# A minibinder against a Bacteroidota response regulator

The binder covers a surface where a helix bearing leucines and a phenylalanine lies beside a strand and several acidic side chains. This surface belongs to the target, a response regulator from Bacteroidota, and the 63-residue minibinder meets it with two helices. All structures and binding outcomes here are computed, and none has been checked by experiment.

Target sequence: MFMSNTTALQKKAVKKALVVEDEGEMGLLLNLFLDEKDFELDYVQDLVHAEEYLENEQPAVVILDNRLPDGFGVDFIGFIKKKYPAIKIIMISGFPSAGDIAMENGADAFLEKPFTRGHLYETINRLML

Starting binder: QMSRAALYAYIRPKARRYLLRVRRRRRRFSGLPSRQTEEEFEREIDRLLRRFFRKNGFVFDFQ

In silico complex, binder last:
């Protein structure tokens, strides 16, 4: 059986992800969970820098914390979906009520803290099908 | 399953590398661990590790 170019392209694609969270511990956790062979992670610590990033780079997924120094992540979801509709959005929060609002605003998934590596991969893989 | 000491040794260099990547991407730091004293940077790593272990604990499973 020949290895097709389609198969090789699917396996070789490194997905870009933007992580938006301000304290660093979630960014470190995601860095540890997500294999560098599969994902290229970039990190910003507030909404203004997230917006600047998106003007210059188009990640496949944005992983977004809700409580940020310059506002709430749930309010940023609509902006991303309107301007960058191809980007998948995962909201991460310790508060279930943020999840309901995030999904209403167009998030593609909500992941409640604490979560496992397996749950994170399941969530991302589901969105990238 | 890792001991606490082994887990610290495993994660601390990854935390250093993470912070260097964050600083390289953040415009407020012109890519300069060199402007920060070595002691100041080591303290930042330790603050990050304390937050990380406070929120995630020392029983840690990479599934």
């Amino acid at each position: 059986m020949f290895m097709s170019n389609t198969t090789a392209l699917q396996k070789k694609a490194v997905k870009k992800a933007l992580v938006v969270e301000d304290e660093g511990e979630m960014g470190l956790l995601l860095n540890l969970f997500l294999d560098e062979k599969d994902f290229e992670l970039d990190y910003v610590q507030d909404l203004v820098h997230a917006e600047e990033y998106l003007e210059n780079e188009q990640p496949a997924v944005v992983i977004l914390d809700n409580r940020l120094p310059d506002g709430f992540g749930v309010d940023f979801i609509g902006f991303i979906k309107k301007k960058y509709p191809a980007i998948k959005i995962i909201m991460i929060s310790g508060f279930p009520s943020a999840g309901d609002i995030a999904m209403e605003n167009g998030a593609d998934a909500f992941l409640e803290k604490p979560f496992t590596r397996g749950h994170l991969y399941e969530t991302i893989n589901r969105l990238m099908l | 399953q890792m001991s606490r000491a082994a887990l610290y040794a495993y994660i601390r260099p990854k935390a250093r590398r993470y912070l260097l990547r964050v600083r390289r991407r953040r415009r407020r730091f012109s890519g300069l661990p060199s402007r920060q004293t070595e002691e100041e940077f080591e303290r930042e790593i330790d603050r990050l590790l304390r937050r990380f272990f406070r929120k995630n604990g020392f029983v840690f499973d990479f599934q």

Each variant is compared with the parent sequence, the best design so far, and its mutations carry forward only if it improves on that parent. Mutated residues are always the binder's.

## The target's leucine-bearing helix

Binder F52 rests on target L28, L29 and L32, binder N56 on L29, and binder F62 on L32 and F33. What does F52->L + N56->I + F62->W do to affinity?

Prediction: Lowers it. I56 adds target F33, but L52 gives up L32 and W62 finds no stable contact. Thinner cover over target L32 may contribute.

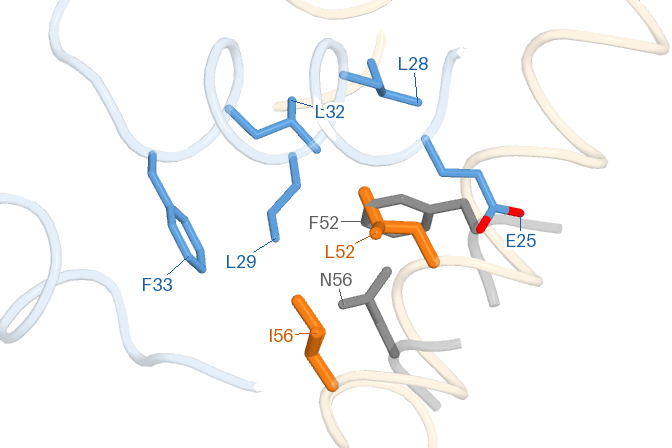
F52->L and N56->I near target L28, L29, L32 and F33, with old side chains gray, new ones orange and target residues blue. Each close-up shows one of several predicted models, with close polar atoms joined by dashes; the text follows the consensus of the predictions, so the two can differ.

Binder R17 has no lasting contact, while F52 and F62 cover the target's hydrophobic helix. Is binding stronger or weaker with R17->M + F52->L + F62->L?

Prediction: Neither; about equal. M17 stays free, L52 meets target E25, L28 and L29, and L62 keeps F33. Leucines seem to preserve enough nonpolar packing.

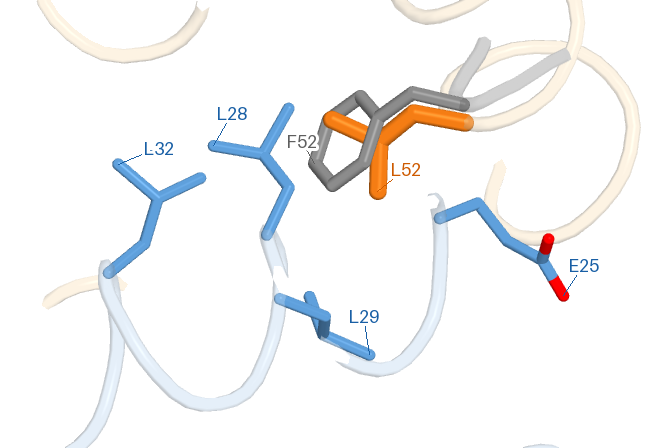
F52->L beside target E25, L28, L29 and L32.

Binder I11 touches target L32, K55 pairs with target E23 and leans on E25, and Q63 makes a backbone hydrogen bond to target R117. Does I11->V + K55->Y + Q63->Y change the binder's hold?

Prediction: Yes, it loosens. V11 keeps target L32 and Y55 keeps E25, but both polar links vanish and binder F62 leaves L32. Which loss matters is unclear.

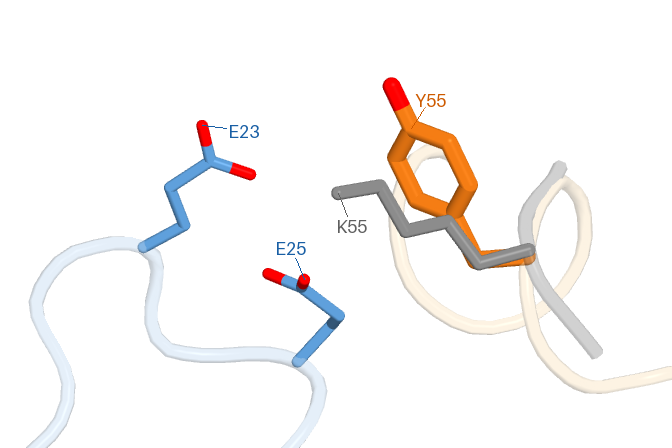
K55->Y beside target E23 and E25.

Binder R51 hydrogen-bonds to the target's E23 backbone, F52 covers the leucines, and F60 grazes target L29 and F33. Does R51->A + F52->N + F60->I weaken or strengthen the association?

Prediction: Weakens it. A51 and I60 make little contact, N52 bonds to the target's E25 backbone, and the binder shifts. A polar amide probably makes a poor cover for leucines.

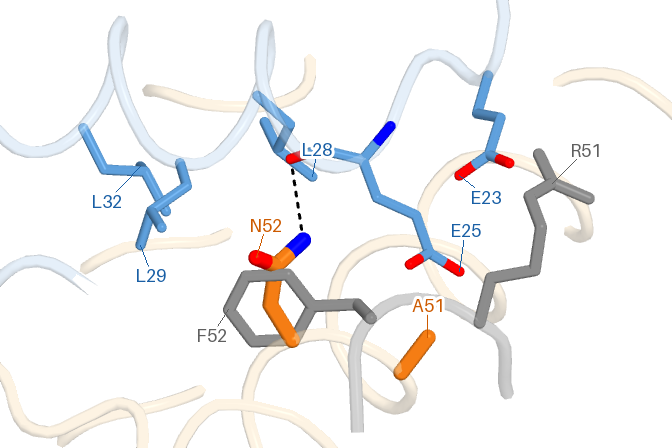
F52->N and R51->A near target E23, E25, L28, L29 and L32.

## The acidic strand and neighboring helix

Binder I11 touches target L32, R25 forms salt bridges with target D42 and E57, and R27 has no regular partner. Does I11->V + R25->A + R27->E reduce affinity?

Prediction: Yes, it does. V11 adds target L28, E27 stays free, and A25 only brushes target Y43. Removing a positive charge from this acidic patch is the likely cost.

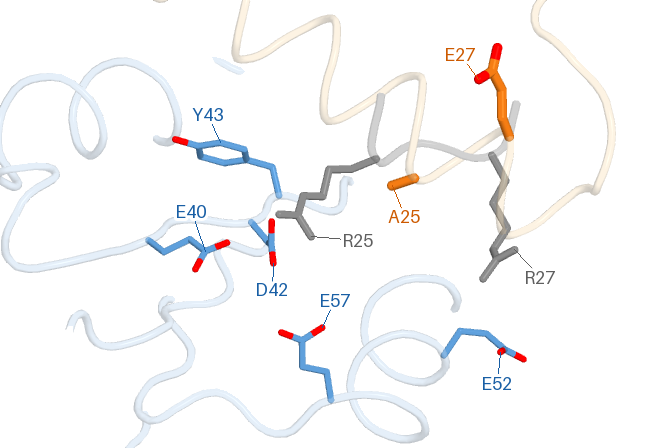
R25->A and R27->E with target D42, Y43 and E57.

Binder K55 pairs with target E23, F60 skims L29 and F33, and F62 sits on L32 and F33. What does K55->R + F60->V + F62->N do to affinity?

Prediction: Lowers it. R55 preserves the salt bridge, but V60 and N62 disengage and the bond to target R117 goes. Lost hydrophobic packing is a plausible cause.

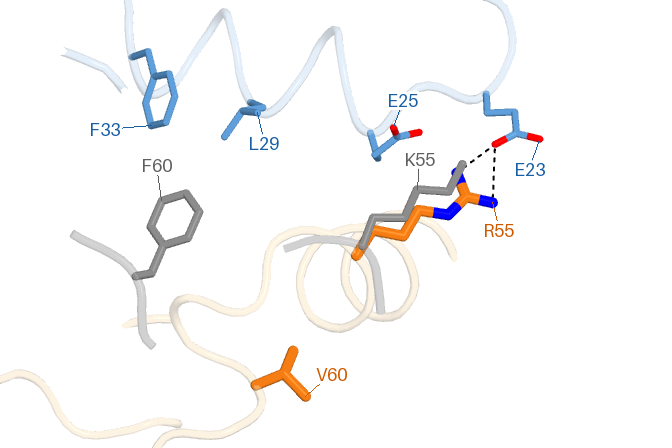
K55->R and F60->V with target E23, E25, L29 and F33.

Binder Y18 lies against target G24, G27, L28 and Y43, while K55 and Q63 link to target E23 and R117. Is binding stronger or weaker with Y18->M + K55->T + Q63->W?

Prediction: Stronger, and this becomes the parent sequence. M18 keeps the same neighbors, T55 and W63 make only glancing contact, and binder R21 gains salt bridges to target E40 and D42. Flexible methionine may fit better over glycines, which leave the helix backbone exposed, though no mutation is tested alone.

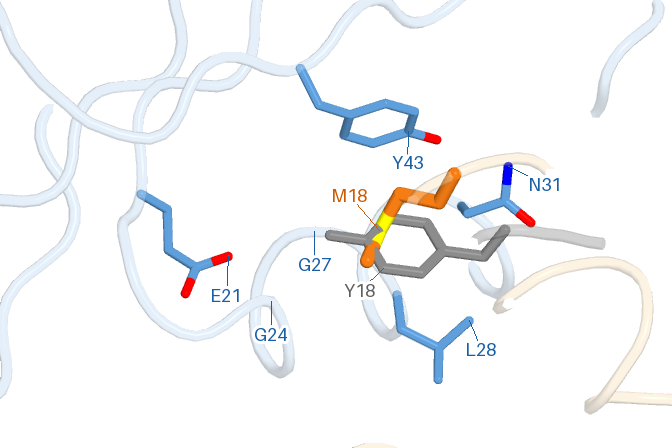
Y18->M among target G24, G27, L28 and Y43.

## The glycine patch and its surroundings

Binder M18 covers the target's glycines, F29 touches target V48, H49 and E52, and R35 is unengaged. If we swap in M18->Y + F29->Y + R35->E, does the hold change?

Prediction: Yes, it slackens. Y18 hydrogen-bonds to target E21 but loses L28, Y29 loses target V48, and E35 stays free. The new bond apparently fails to repay the lost packing.

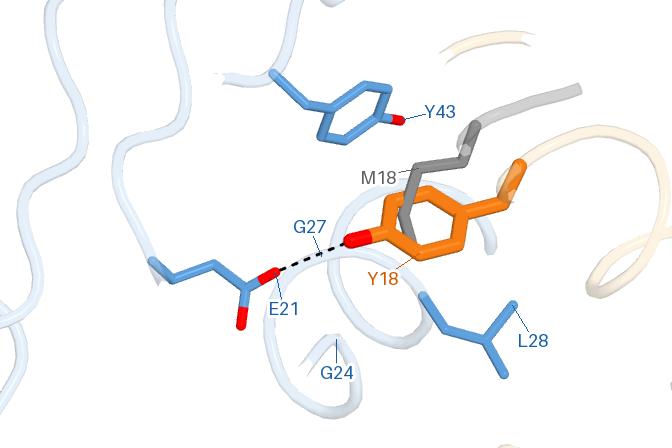
M18->Y near target E21, G24, G27 and Y43.

Binder K14 touches target L32, R21 pairs with target E40 and D42, and F29 meets V48, H49 and E52. Does K14->Y + R21->K + F29->M weaken or strengthen the association?

Prediction: Does neither. Y14 adds target N31, and M29 drops V48. K21 loses target E40 but keeps D42 and reaches Y43 and the L41 backbone, so gains and losses may cancel.

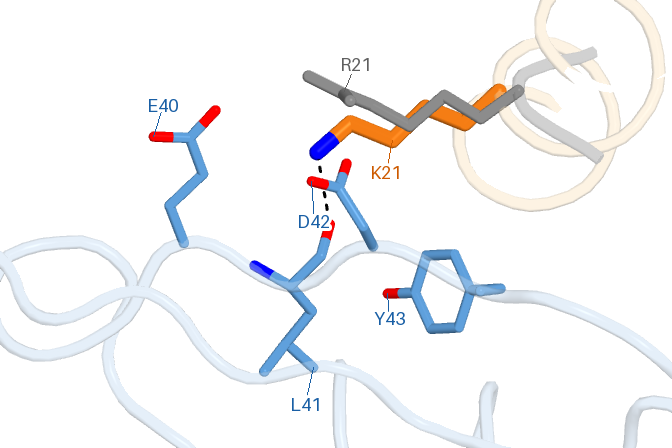
R21->K beside target E40, L41, D42 and Y43.

Binder A15, M18 and L48 all press on target L28, the latter two also on G24. Does A15->M + M18->W + L48->N reduce affinity?

Prediction: Yes, sharply. No reliable bound arrangement emerges, so the new contacts are unknown. Two larger side chains may crowd this region while asparagine removes nonpolar surface.

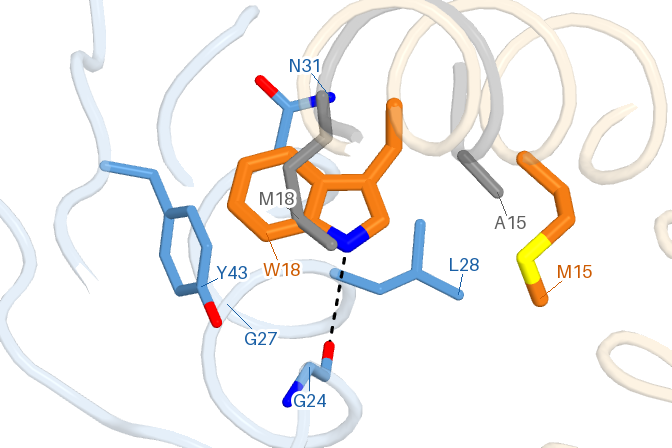
M18->W and A15->M with target G24, G27, L28 and Y43.

Binder K14 touches target L32, R25 now engages target E52 and Y53, and R51 holds target E23 and E25. What does K14->R + R25->Y + R51->Y do to affinity?

Prediction: Lowers it. R14 merely skims the helix, Y25 hydrogen-bonds to target D42, and Y51 rests on E23 and E25. Neutral tyrosines probably cannot replace the arginines' salt bridges.

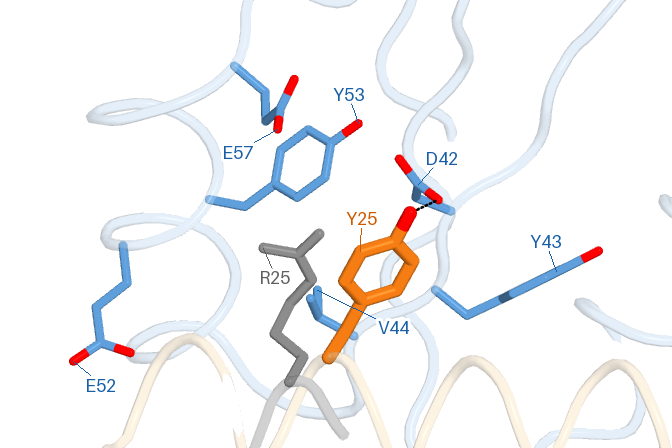
R25->Y near target D42, E52 and Y53.

Binder M18 covers the glycine patch, F29 meets target V48, H49 and E52, and D61 has no stable partner. Is binding stronger or weaker with M18->Y + F29->Y + D61->P?

Prediction: Weaker. Y18 again bonds to target E21, Y29 retains only H49, and P61 stays free. Binder R21 loses both salt bridges, which may add to the cost of reduced packing.

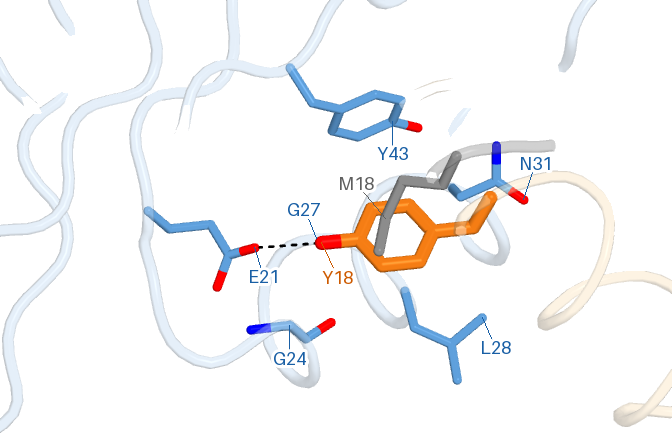
M18->Y beside target E21, G24, G27, L28 and Y43.

## The leucines and their acidic flanks

Binder R25 engages target E52 and Y53, while L48 and F52 lie along the target helix around L28. If we swap in R25->I + L48->A + F52->K, does the hold change?

Prediction: Yes, it weakens greatly. The binder cannot be placed with confidence. Losing a salt bridge, shrinking a hydrophobic side chain and putting charge against leucines could all contribute.

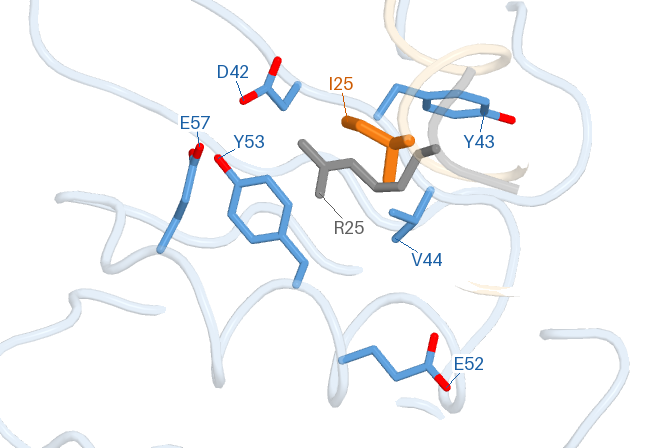
R25->I with target D42, E52 and Y53.

Binder F29 touches target V48, H49 and E52, R51 holds E23 and E25, and F52 covers the leucines. Does F29->V + R51->M + F52->K weaken or strengthen the association?

Prediction: Weakens it severely, again with no trustworthy bound structure. F52->K is shared with the previous variant, which suggests, without proving, that burying lysine here is costly.

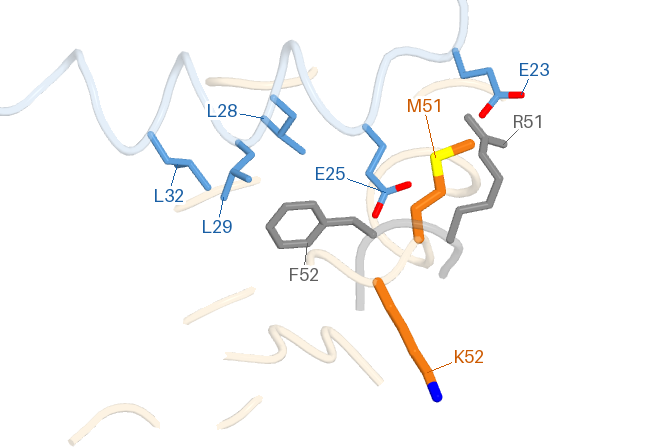
F52->K and R51->M with target E23, E25, L28, L29 and L32.

Binder I11 touches target L28 and L32, F29 meets V48, H49 and E52, and T55 grazes E25. Does I11->V + F29->Y + T55->R reduce affinity?

Prediction: No, it raises it greatly, and this becomes the parent sequence. V11 keeps both leucines, and R55 forms salt bridges with target E23 and E25. Y29 lies against target E52, Y53 and N56 and hydrogen-bonds to E57, which also pairs with binder R28. Better pairing on both acidic flanks probably helps. Each new residue has also appeared in a losing variant, so context seems to matter.

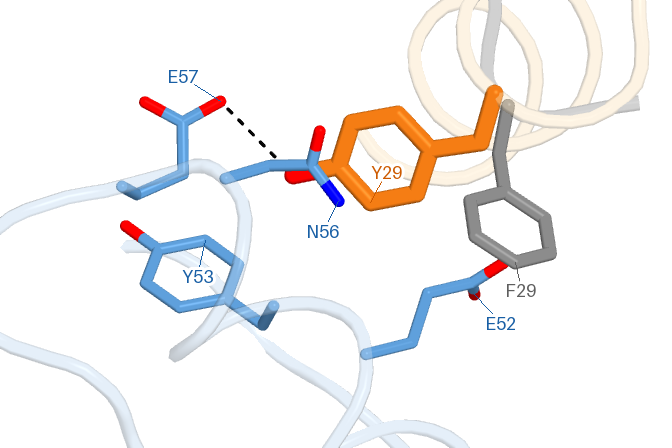
F29->Y near target E52, Y53, N56 and E57, with the old binder laid onto the new pose.

## Across both binder helices

Binder M18 covers the glycine patch, binder N56 brushes target E25 and L29, and D61 is unengaged. What does M18->Y + N56->F + D61->L do to affinity?

Prediction: Lowers it greatly. Y18 bonds to target E21, F56 meets E25, M26 and L29, and L61 stays free. Binder V11, R21 and R25 each give up an interaction, perhaps because the added rings disturb the first helix's seating.

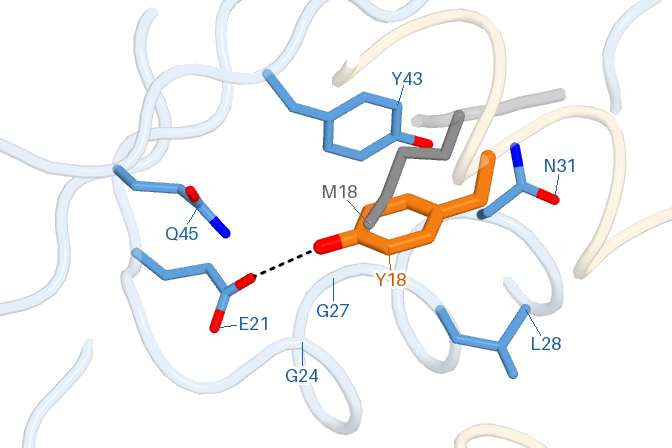
M18->Y among target E21, G24, G27, L28 and Y43.

Binder R25 holds target D42, Y53 and the Y43 backbone, while binder N56 and D61 make little or no contact. Is binding stronger or weaker with R25->D + N56->F + D61->L?

Prediction: Much weaker. D25 scarcely reaches target Y43, F56 packs as in the last variant, and binder Y29 loses its bond to E57. Repulsion between acids is plausible, but the two mutations shared with that variant may also be responsible.

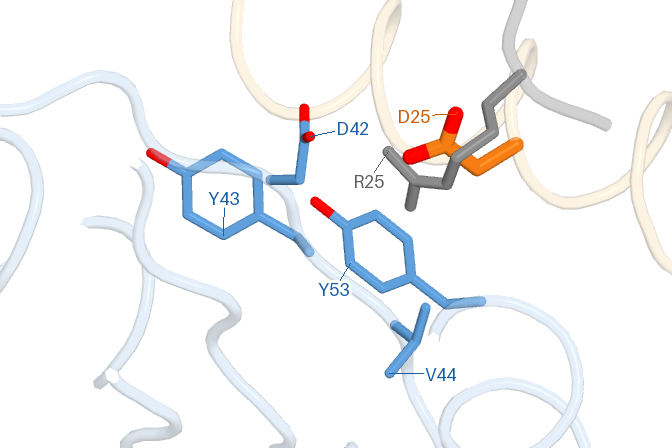
R25->D near target D42, Y43 and Y53.

Binder M18 covers the glycines and target L28, S30 has no lasting contact, and W63 now rests on target L32 and F33. Does M18->Y + S30->A + W63->Q change the binder's hold?

Prediction: Yes, it loses much of its grip. Y18 trades target L28 for E21, A30 skims H49, and Q63 disengages. Reduced hydrophobic cover at two sites is a likely reason.

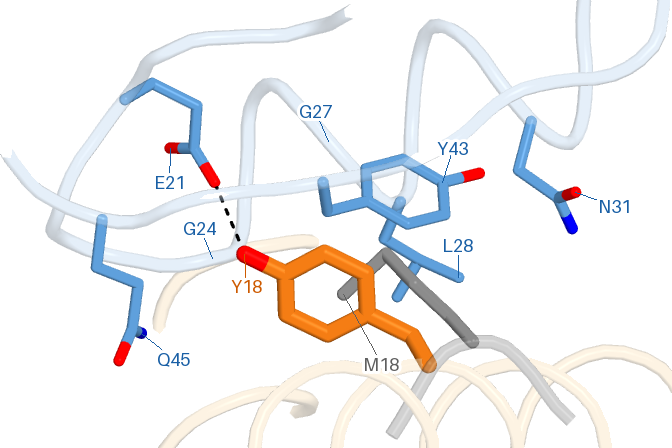
M18->Y with target E21, G24, G27, L28 and Y43.

## The whole interface

The best design carries I11->V + Y18->M + F29->Y + K55->R + Q63->W and is predicted to bind far better than the start.

Final binder: QMSRAALYAYVRPKARRMLLRVRRRRRRYSGLPSRQTEEEFEREIDRLLRRFFRRNGFVFDFW

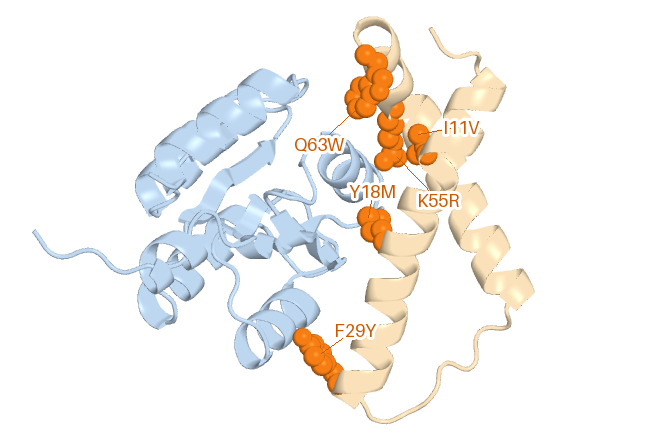
The final complex, with the target pale blue, the binder pale orange and side chains that differ from the start as orange spheres.

The predictions favor a nonpolar center with positive charges on either side, although every mutation was tested alongside others. Binder V11, A15, L48, F52, V59 and W63 cover the target's L28, L29, L32 and F33, and methionine at binder position 18 suits the glycine patch. Binder R21, R25 and R28 pair with target E40, D42 and E57, supported by the ring and hydroxyl of Y29. On the other flank, binder R51 and R55 engage target E23 and E25.

The predictions also favor keeping binder position 52 hydrophobic, where leucine can be tolerated, and position 25 an arginine. They disfavor variants with asparagine or lysine at 52, an aromatic ring at 18, a small or polar residue at 48, tryptophan or asparagine at 62, or the pair N56->F + D61->L.